Target, methylated-DNA--protein-cysteine methyltransferase from Actinomycetes: MDSPIGPLTLLASPRGLTHILFGAGESTDSPIVTQTQRELEEYFAGRRQEFTVPLDWGAATGFRHRVQRHLLSIEYGQTSHYGEIAAALGKPGAARAVGSGCRTNPLPIVVPCHRVLRADGSLGGYAGGLAAKEYLLGVEGLHLAVPHRS

Starting design, a 94-residue minibinder: ELIIKVEAIYNKDGKLKKVEIKPDEEVKEIAKEFIEPLKNIHNDEDEDEAFKEMEEILSKYGYEGKIDEDWYAELEGGEVYMVMKLEIKLRKKR

Structure prediction before any mutation:
Amino acid sequence: MDSPIGPLTLLASPRGLTHILFGAGESTDSPIVTQTQRELEEYFAGRRQEFTVPLDWGAATGFRHRVQRHLLSIEYGQTSHYGEIAAALGKPGAARAVGSGCRTNPLPIVVPCHRVLRADGSLGGYAGGLAAKEYLLGVEGLHLAVPHRS
Amino acid sequence: ELIIKVEAIYNKDGKLKKVEIKPDEEVKEIAKEFIEPLKNIHNDEDEDEAFKEMEEILSKYGYEGKIDEDWYAELEGGEVYMVMKLEIKLRKKR
């Protein structure tokens, strides 16, 4: 699908959405993908704050998966920090591993890894690139002027 | 400042499919030692251990470095692969 952050490829199983990929590609022919497209269009238009499309995590386990599940608790228009998430998951000091969990998130936007920042308020990283992260935060009413630290 | 760039591609099972390392010439031989740690990443604990091992390799040769990691998914031939990109900025220790 086309989007303000570039083309998105949507993959689903019979049970739910499995991937949102940055870039053009062949999306799954599925009612789940049709629902995802509608909900994303509503989100980008500022008409949707929460997604209802079913998610299929597959056989995902481990700390990255726990990070990704935790991201669902970060509300629209709010942010968290890598260190706060690490502490919340019982591994204070694991901020780098939280960053890895965010960047390996199979369901960006719907699972809101764009809402996670560095402690100084800078963007950190994003699988779709920092321009996309900044755009998504802007959709949610968050405008960050702090440059990305290299 | 010296730079080592890494691109590692993993199958859905977490096995290393491909790795490409592009080091600055001065550290070319040191960067070859990064290949083995990158083969052993099957989970989050392995990733942390691999990065620790890479930092220890740099320290052994008198360098300190900052590892900047990025991940993205790639669709190829109907299968999803995980791509890790690293940029390692390093300098000699004082």

The site spanned the target's helical residues F63, R64, A95 to A97, S100, R103 and T104, adjoining loops, and strands bearing H19 and L21. At the start, binder E45, E47 and D70 formed salt bridges with target K91, R64 and R103, respectively. All structures and outcomes here were computed, so each change in binding is a prediction and not a measurement.

## Round 1: F51Y

Binder F51, in helix 2, rested against target R96. With tyrosine there, the design ranked level with the start, which remained the incumbent. No reliable pose emerged to show what the added hydroxyl did.

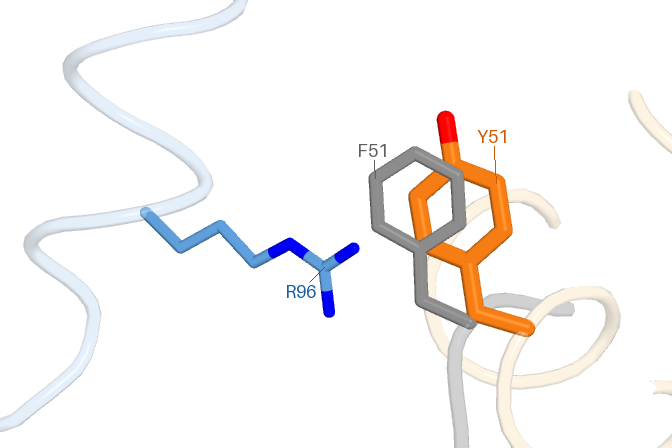
F51Y beside target R96, with the old side chain gray, the new one orange and the target's residues blue. Each close-up shows one of several predicted models, with close polar atoms joined by dashes; the text follows the consensus of the predictions, so the two can differ.

## Round 2: W71F and A73G

In strand 3, binder W71 hydrogen-bonded to target S100 and lay against R103 and T104, while A73 grazed target L21. The pair underperformed in silico and was dropped. Its pose was uncertain. Phenylalanine lacks the indole NH and glycine can loosen a strand, so either might have been responsible.

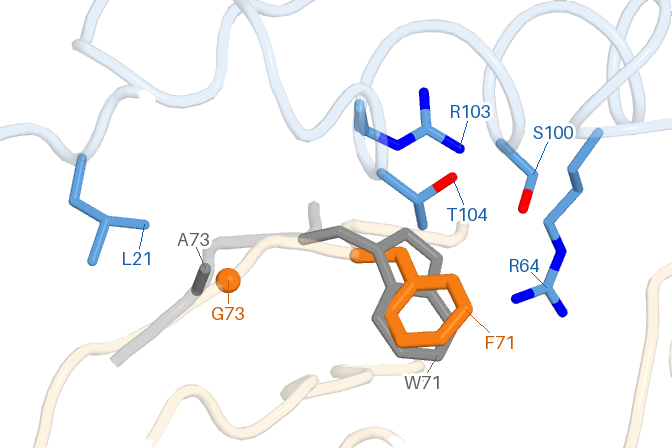
W71F and A73G near target L21, S100, R103 and T104.

## Round 3: H42L and D44E

Binder H42, in helix 1, had no lasting target contact, and loop residue D44 leaned on target F63. The variant was far superior by the score and became the incumbent. In a shifted pose, E44 hydrogen-bonded to the backbone of target F63 and R64, and L42 brushed R64. Binder D13 and I41 gained hydrogen bonds to target A59 and R64, respectively, though E47 lost its bond to target S100. The new seating plausibly helped, but this round could not apportion credit.

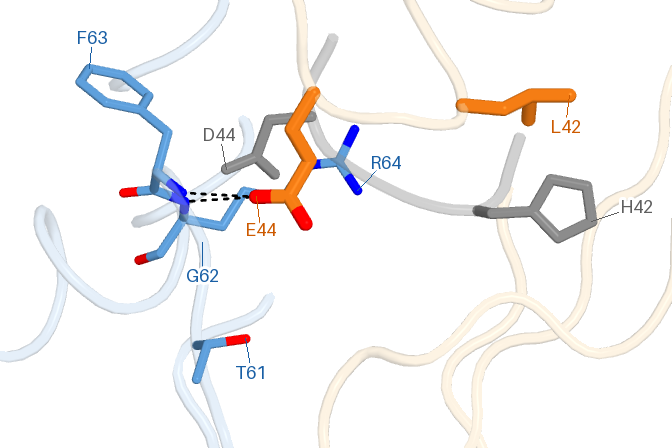
H42L and D44E beside target T61 to R64.

## Round 4: E69F and Y72N

Binder E69, in strand 3, formed a salt bridge with target R96 and hydrogen bonds with S100 and R103; binder Y72 had no regular partner. This design ranked higher, and both substitutions were kept. F69 only skimmed target S100 and N72 stayed clear, but binder E47 and W71 gained hydrogen bonds to S100. Removing E69 may have freed that serine for them.

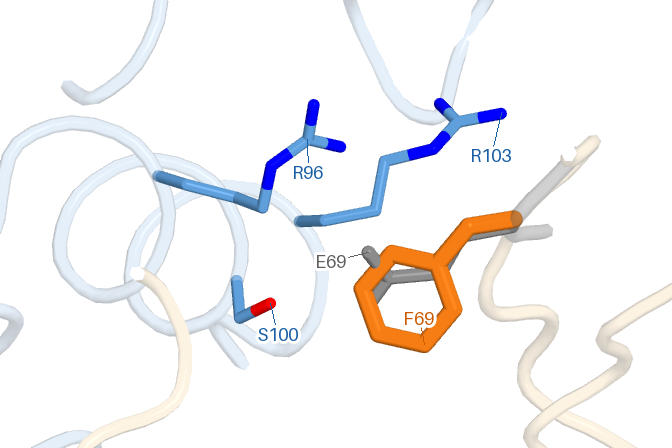
E69F near target R96, S100 and R103.

## Round 5: E44Q and M82T

Binder E44 held the backbone of target F63 and R64, and M82, in strand 4, covered target T104. The variant ranked far lower and was discarded. Q44 still touched R64 without the backbone bonds, T82 fell out of contact, and binder D13 let go of target A59. Lost charge, shorter reach or both could explain the drop.

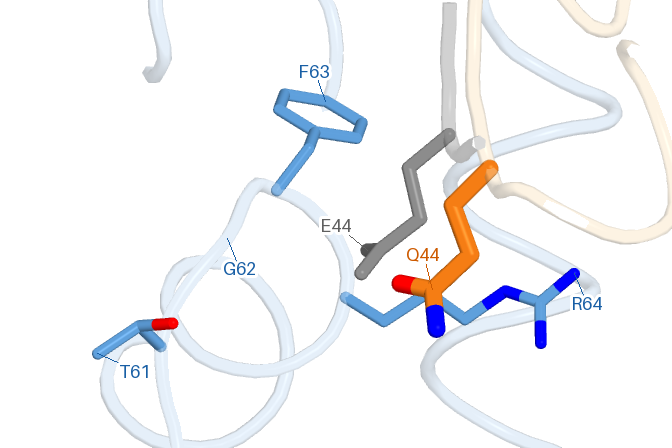
E44Q beside target T61 to R64.

## Round 6: D13N and F51Q

Binder loop residue D13 hydrogen-bonded to the backbone of target A59, while F51 lay against target R96. Together the substitutions underperformed the incumbent by a wide margin in silico. N13 merely brushed target A59 and A60. Q51 added a hydrogen bond to R96, but binder D48 lost one to the backbone of target A95. The new bond apparently could not offset the weakened backbone anchoring.

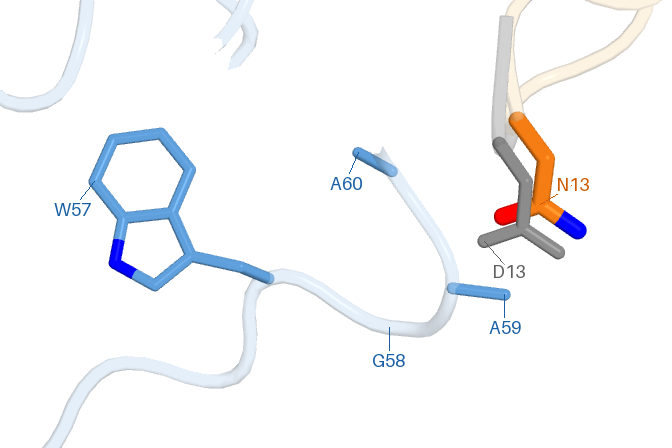
D13N beside target W57 to A60.

## Round 7: E44D

Binder E44, bonded to the backbone of target F63 and R64, was returned to aspartate. The reversion outperformed the incumbent in silico and replaced it. D44 kept the backbone bonds, lay against both residues and added a salt bridge with R64. The shorter side chain seemed to place the same charge better, implying that round 3 owed its gain to H42L.

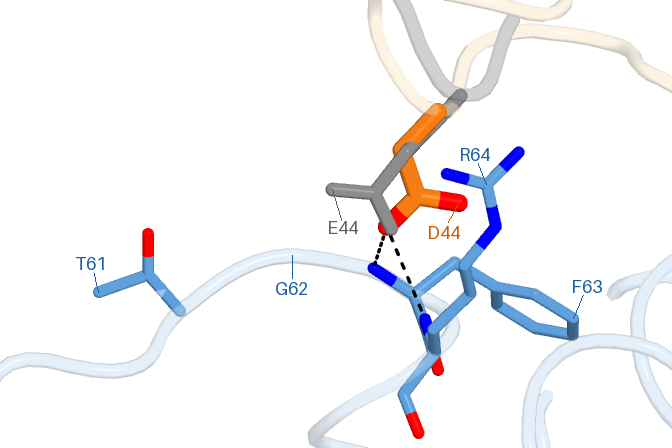
E44D beside target T61 to R64.

## Round 8: E47Q

From helix 2, binder E47 formed a salt bridge with target R64, hydrogen-bonded to S100 and touched R96 and A97. Glutamine was far inferior by the score, so E47 stayed. Q47 engaged only A97, partly through a backbone hydrogen bond, and binder I41 lost its bond to target R64. Since the two side chains are similar in size, the charge was probably what mattered.

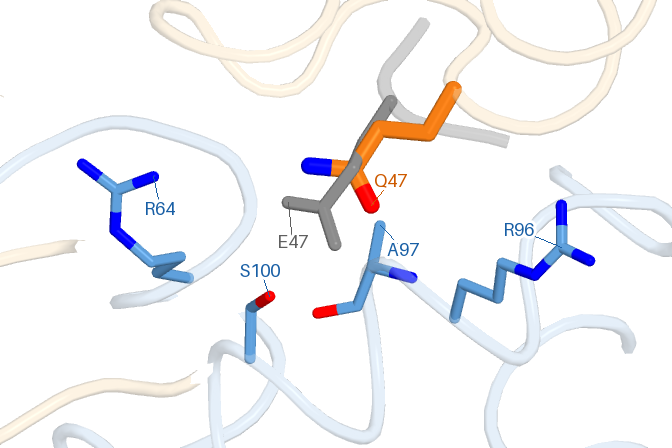
E47Q among target R64, R96, A97 and S100.

## Round 9: I41T and D48S

Binder I41, in helix 1, made a backbone hydrogen bond to target R64, and D48, in helix 2, bonded to the backbone of target A95, R96 and A97. The design ranked far below the incumbent. T41 made no consistent contact, and S48 scarcely reached R96. Aspartate suits the exposed NH groups at the start of a helix, a role serine probably could not fill, although I41T may have contributed.

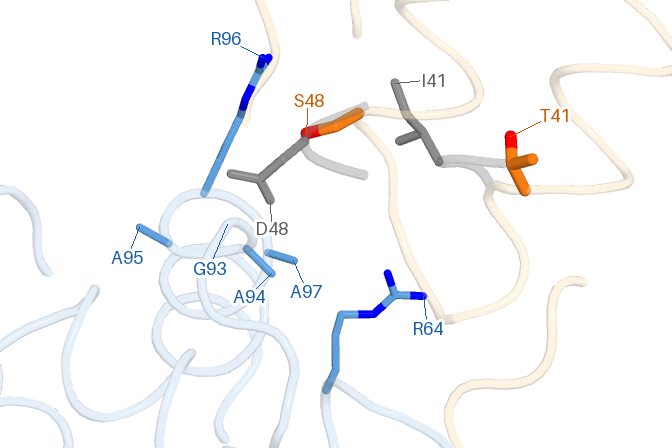
I41T and D48S near target R64 and G93 to A97.

## Round 10: E47P and F51D

Binder E47 linked target R64 and S100, and F51, a turn further along helix 2, met target R96. In silico the pair underperformed heavily and was set aside. It could not be placed with confidence. Proline removes the carboxylate and may distort the helix, while aspartate gives up the aromatic surface.

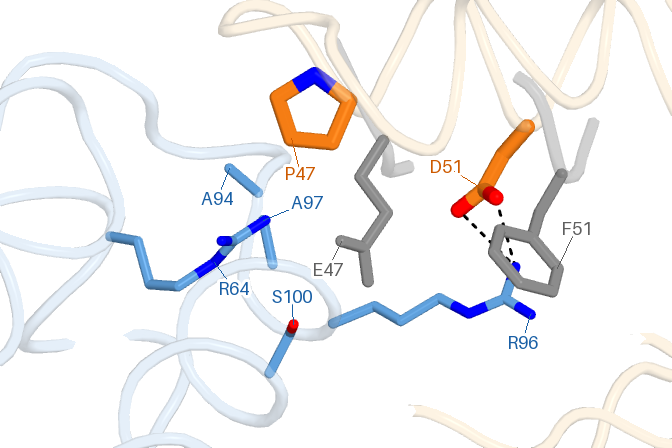
E47P and F51D near target R64, R96, A97 and S100.

## Round 11: D13E and D48S

Both binder aspartates gripped target backbone, D13 at A59 and D48 at A95 to A97. Their replacement ranked far lower, leaving the incumbent in place. No dependable pose was available to explain this. D48S was again a suspect, but the longer E13 might also have misplaced its charge.

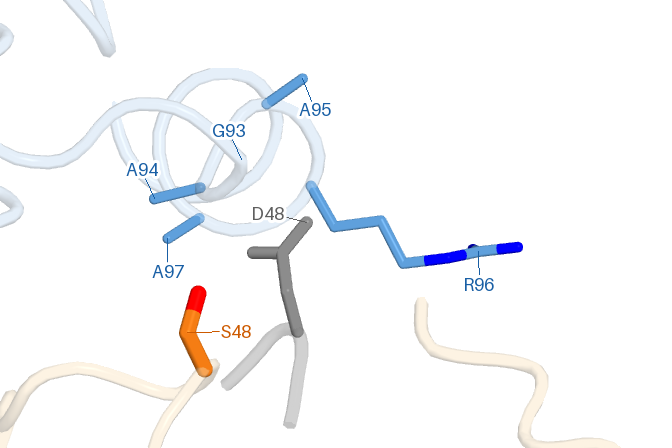
D48S beside target G93 to A97.

## Round 12: D46V and D48S

Binder loop residue D46 lightly touched target K91, while D48 capped the target helix at A95. By the score, this variant was far inferior to the incumbent, and its pose was unresolved. Three large losses sharing D48S pointed toward that substitution, though it was never tested alone.

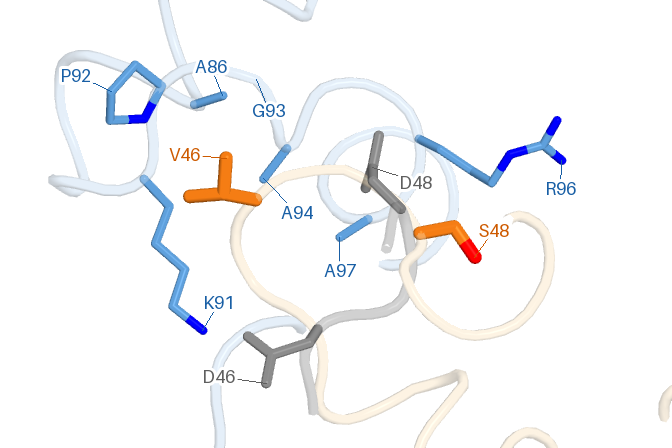
D46V and D48S, laid onto the earlier design's pose, near target K91, A94, R96 and A97.

## Round 13: L42H

Binder L42, in marginal contact with target R64, was changed back to histidine. The reversion ranked far lower, and leucine was retained. H42 touched R64 just as lightly, but binder D13 and I41 lost their bonds to target A59 and R64. New salt bridges from binder D46 and D48 to target K91 and R96 did not compensate. Leucine therefore appeared to act indirectly, by supporting the pose.

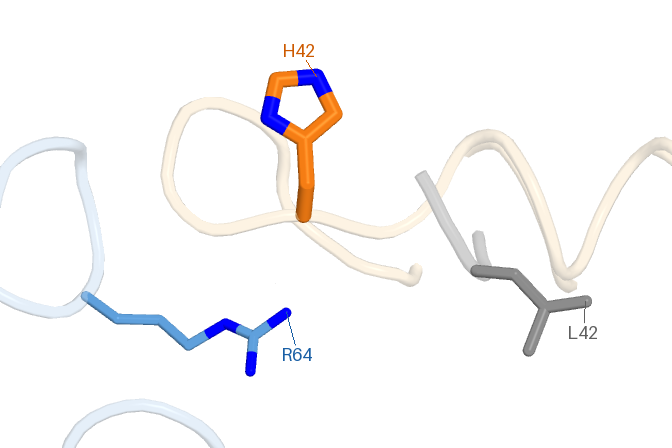
L42H near target R64, with the old binder laid onto the new pose.

## Round 14: L42S and F69M

Binder L42 grazed target R64, and F69 grazed target R96 and S100. The combination greatly underperformed in silico and was not kept. S42 and M69 made only faint contacts, and binder D13 and I41 again lost their anchors. The resemblance to L42H suggested that losing leucine was the main cause, without clearing F69M.

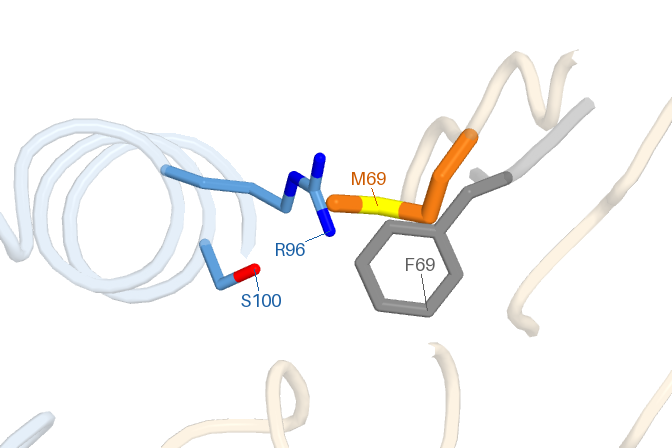
F69M near target R96 and S100.

## Round 15: Y10A

Binder Y10, in strand 1, only just reached target R64. Alanine was inferior by the score, and the incumbent stood. A10 made no sustained contact, and nearby D13 lost its hold on target A59. The ring may have braced the loop carrying D13.

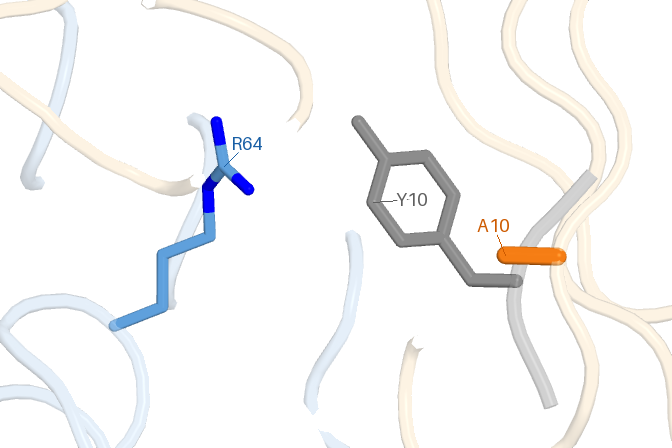
Y10A near target R64.

## Round 16: L58A and N72Y

Binder L58, in helix 2, did not engage the target, and N72 brushed target R103. The variant ranked about even with the incumbent and was not adopted. Neither new residue made steady contact. Both positions seemed tolerant, hinting that E69F had mattered more than Y72N in round 4.

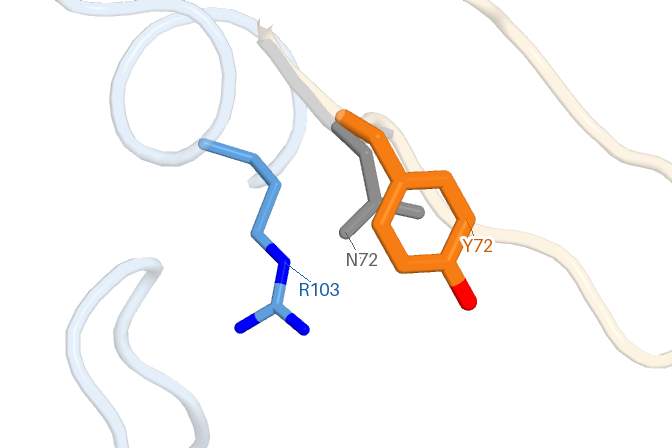
N72Y near target R103.

## Round 17: W71S

Binder W71 nestled against target R64, S100, R103 and T104, with hydrogen bonds to S100 and R103. The serine variant ranked lower and was dropped. S71 made just a hydrogen bond to the R103 backbone, and binder D70 lost its salt bridge to that arginine. Binder F69 settled onto target S100 and R103, and L75 onto target L11, perhaps making up for part of the missing indole surface.

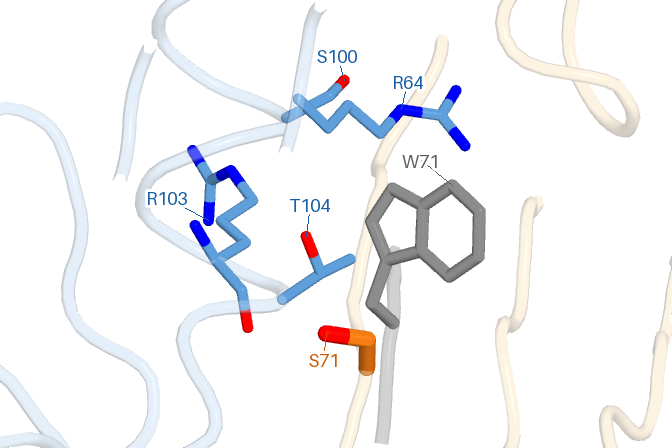
W71S among target R64, S100, R103 and T104.

## The final design and the target's preferences

The best design was the incumbent from round 7, which carried H42L, E69F and Y72N, ranked far higher than the start and had a confidently predicted interface.

Final sequence: ELIIKVEAIYNKDGKLKKVEIKPDEEVKEIAKEFIEPLKNILNDEDEDEAFKEMEEILSKYGYEGKIDFDWNAELEGGEVYMVMKLEIKLRKKR

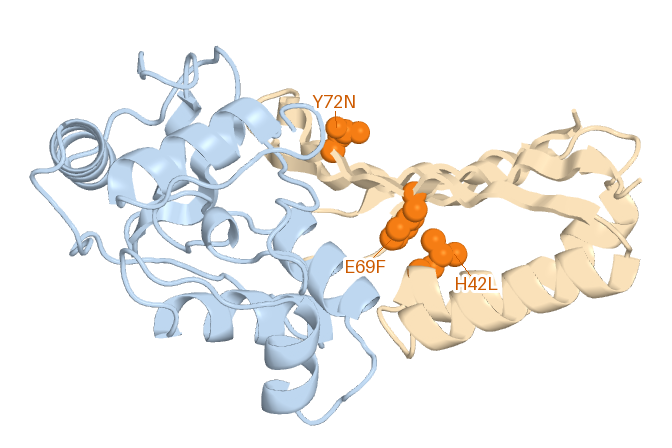
The final complex, with the target pale blue, the binder pale orange and side chains that differ from the start as orange spheres.

The predictions favored precisely placed binder carboxylates: D13 at the backbone of target A59, D44 at target F63 and R64, E47 between target R64 and S100, and D48 at the backbone of target A95 to A97. Single substitutions supported the choices at 44 and 47, whereas the evidence for 13 and 48 came from pairs.

They also favored a large aromatic at binder position 71, leucine at 42 and tyrosine over alanine at 10, the last two probably for holding the pose. Binder F51 and D70 met target R96 and R103, and hydrophobic L75, V80 and M82 covered target L21, H19 and T104, though their individual worth was not established. Phenylalanine at 69 likely helped, while 58 and 72 looked permissive. On these predictions, the changes to avoid are neutralizing the anchoring acids, shrinking W71, and replacing L42 or Y10 merely because their direct contacts look slight.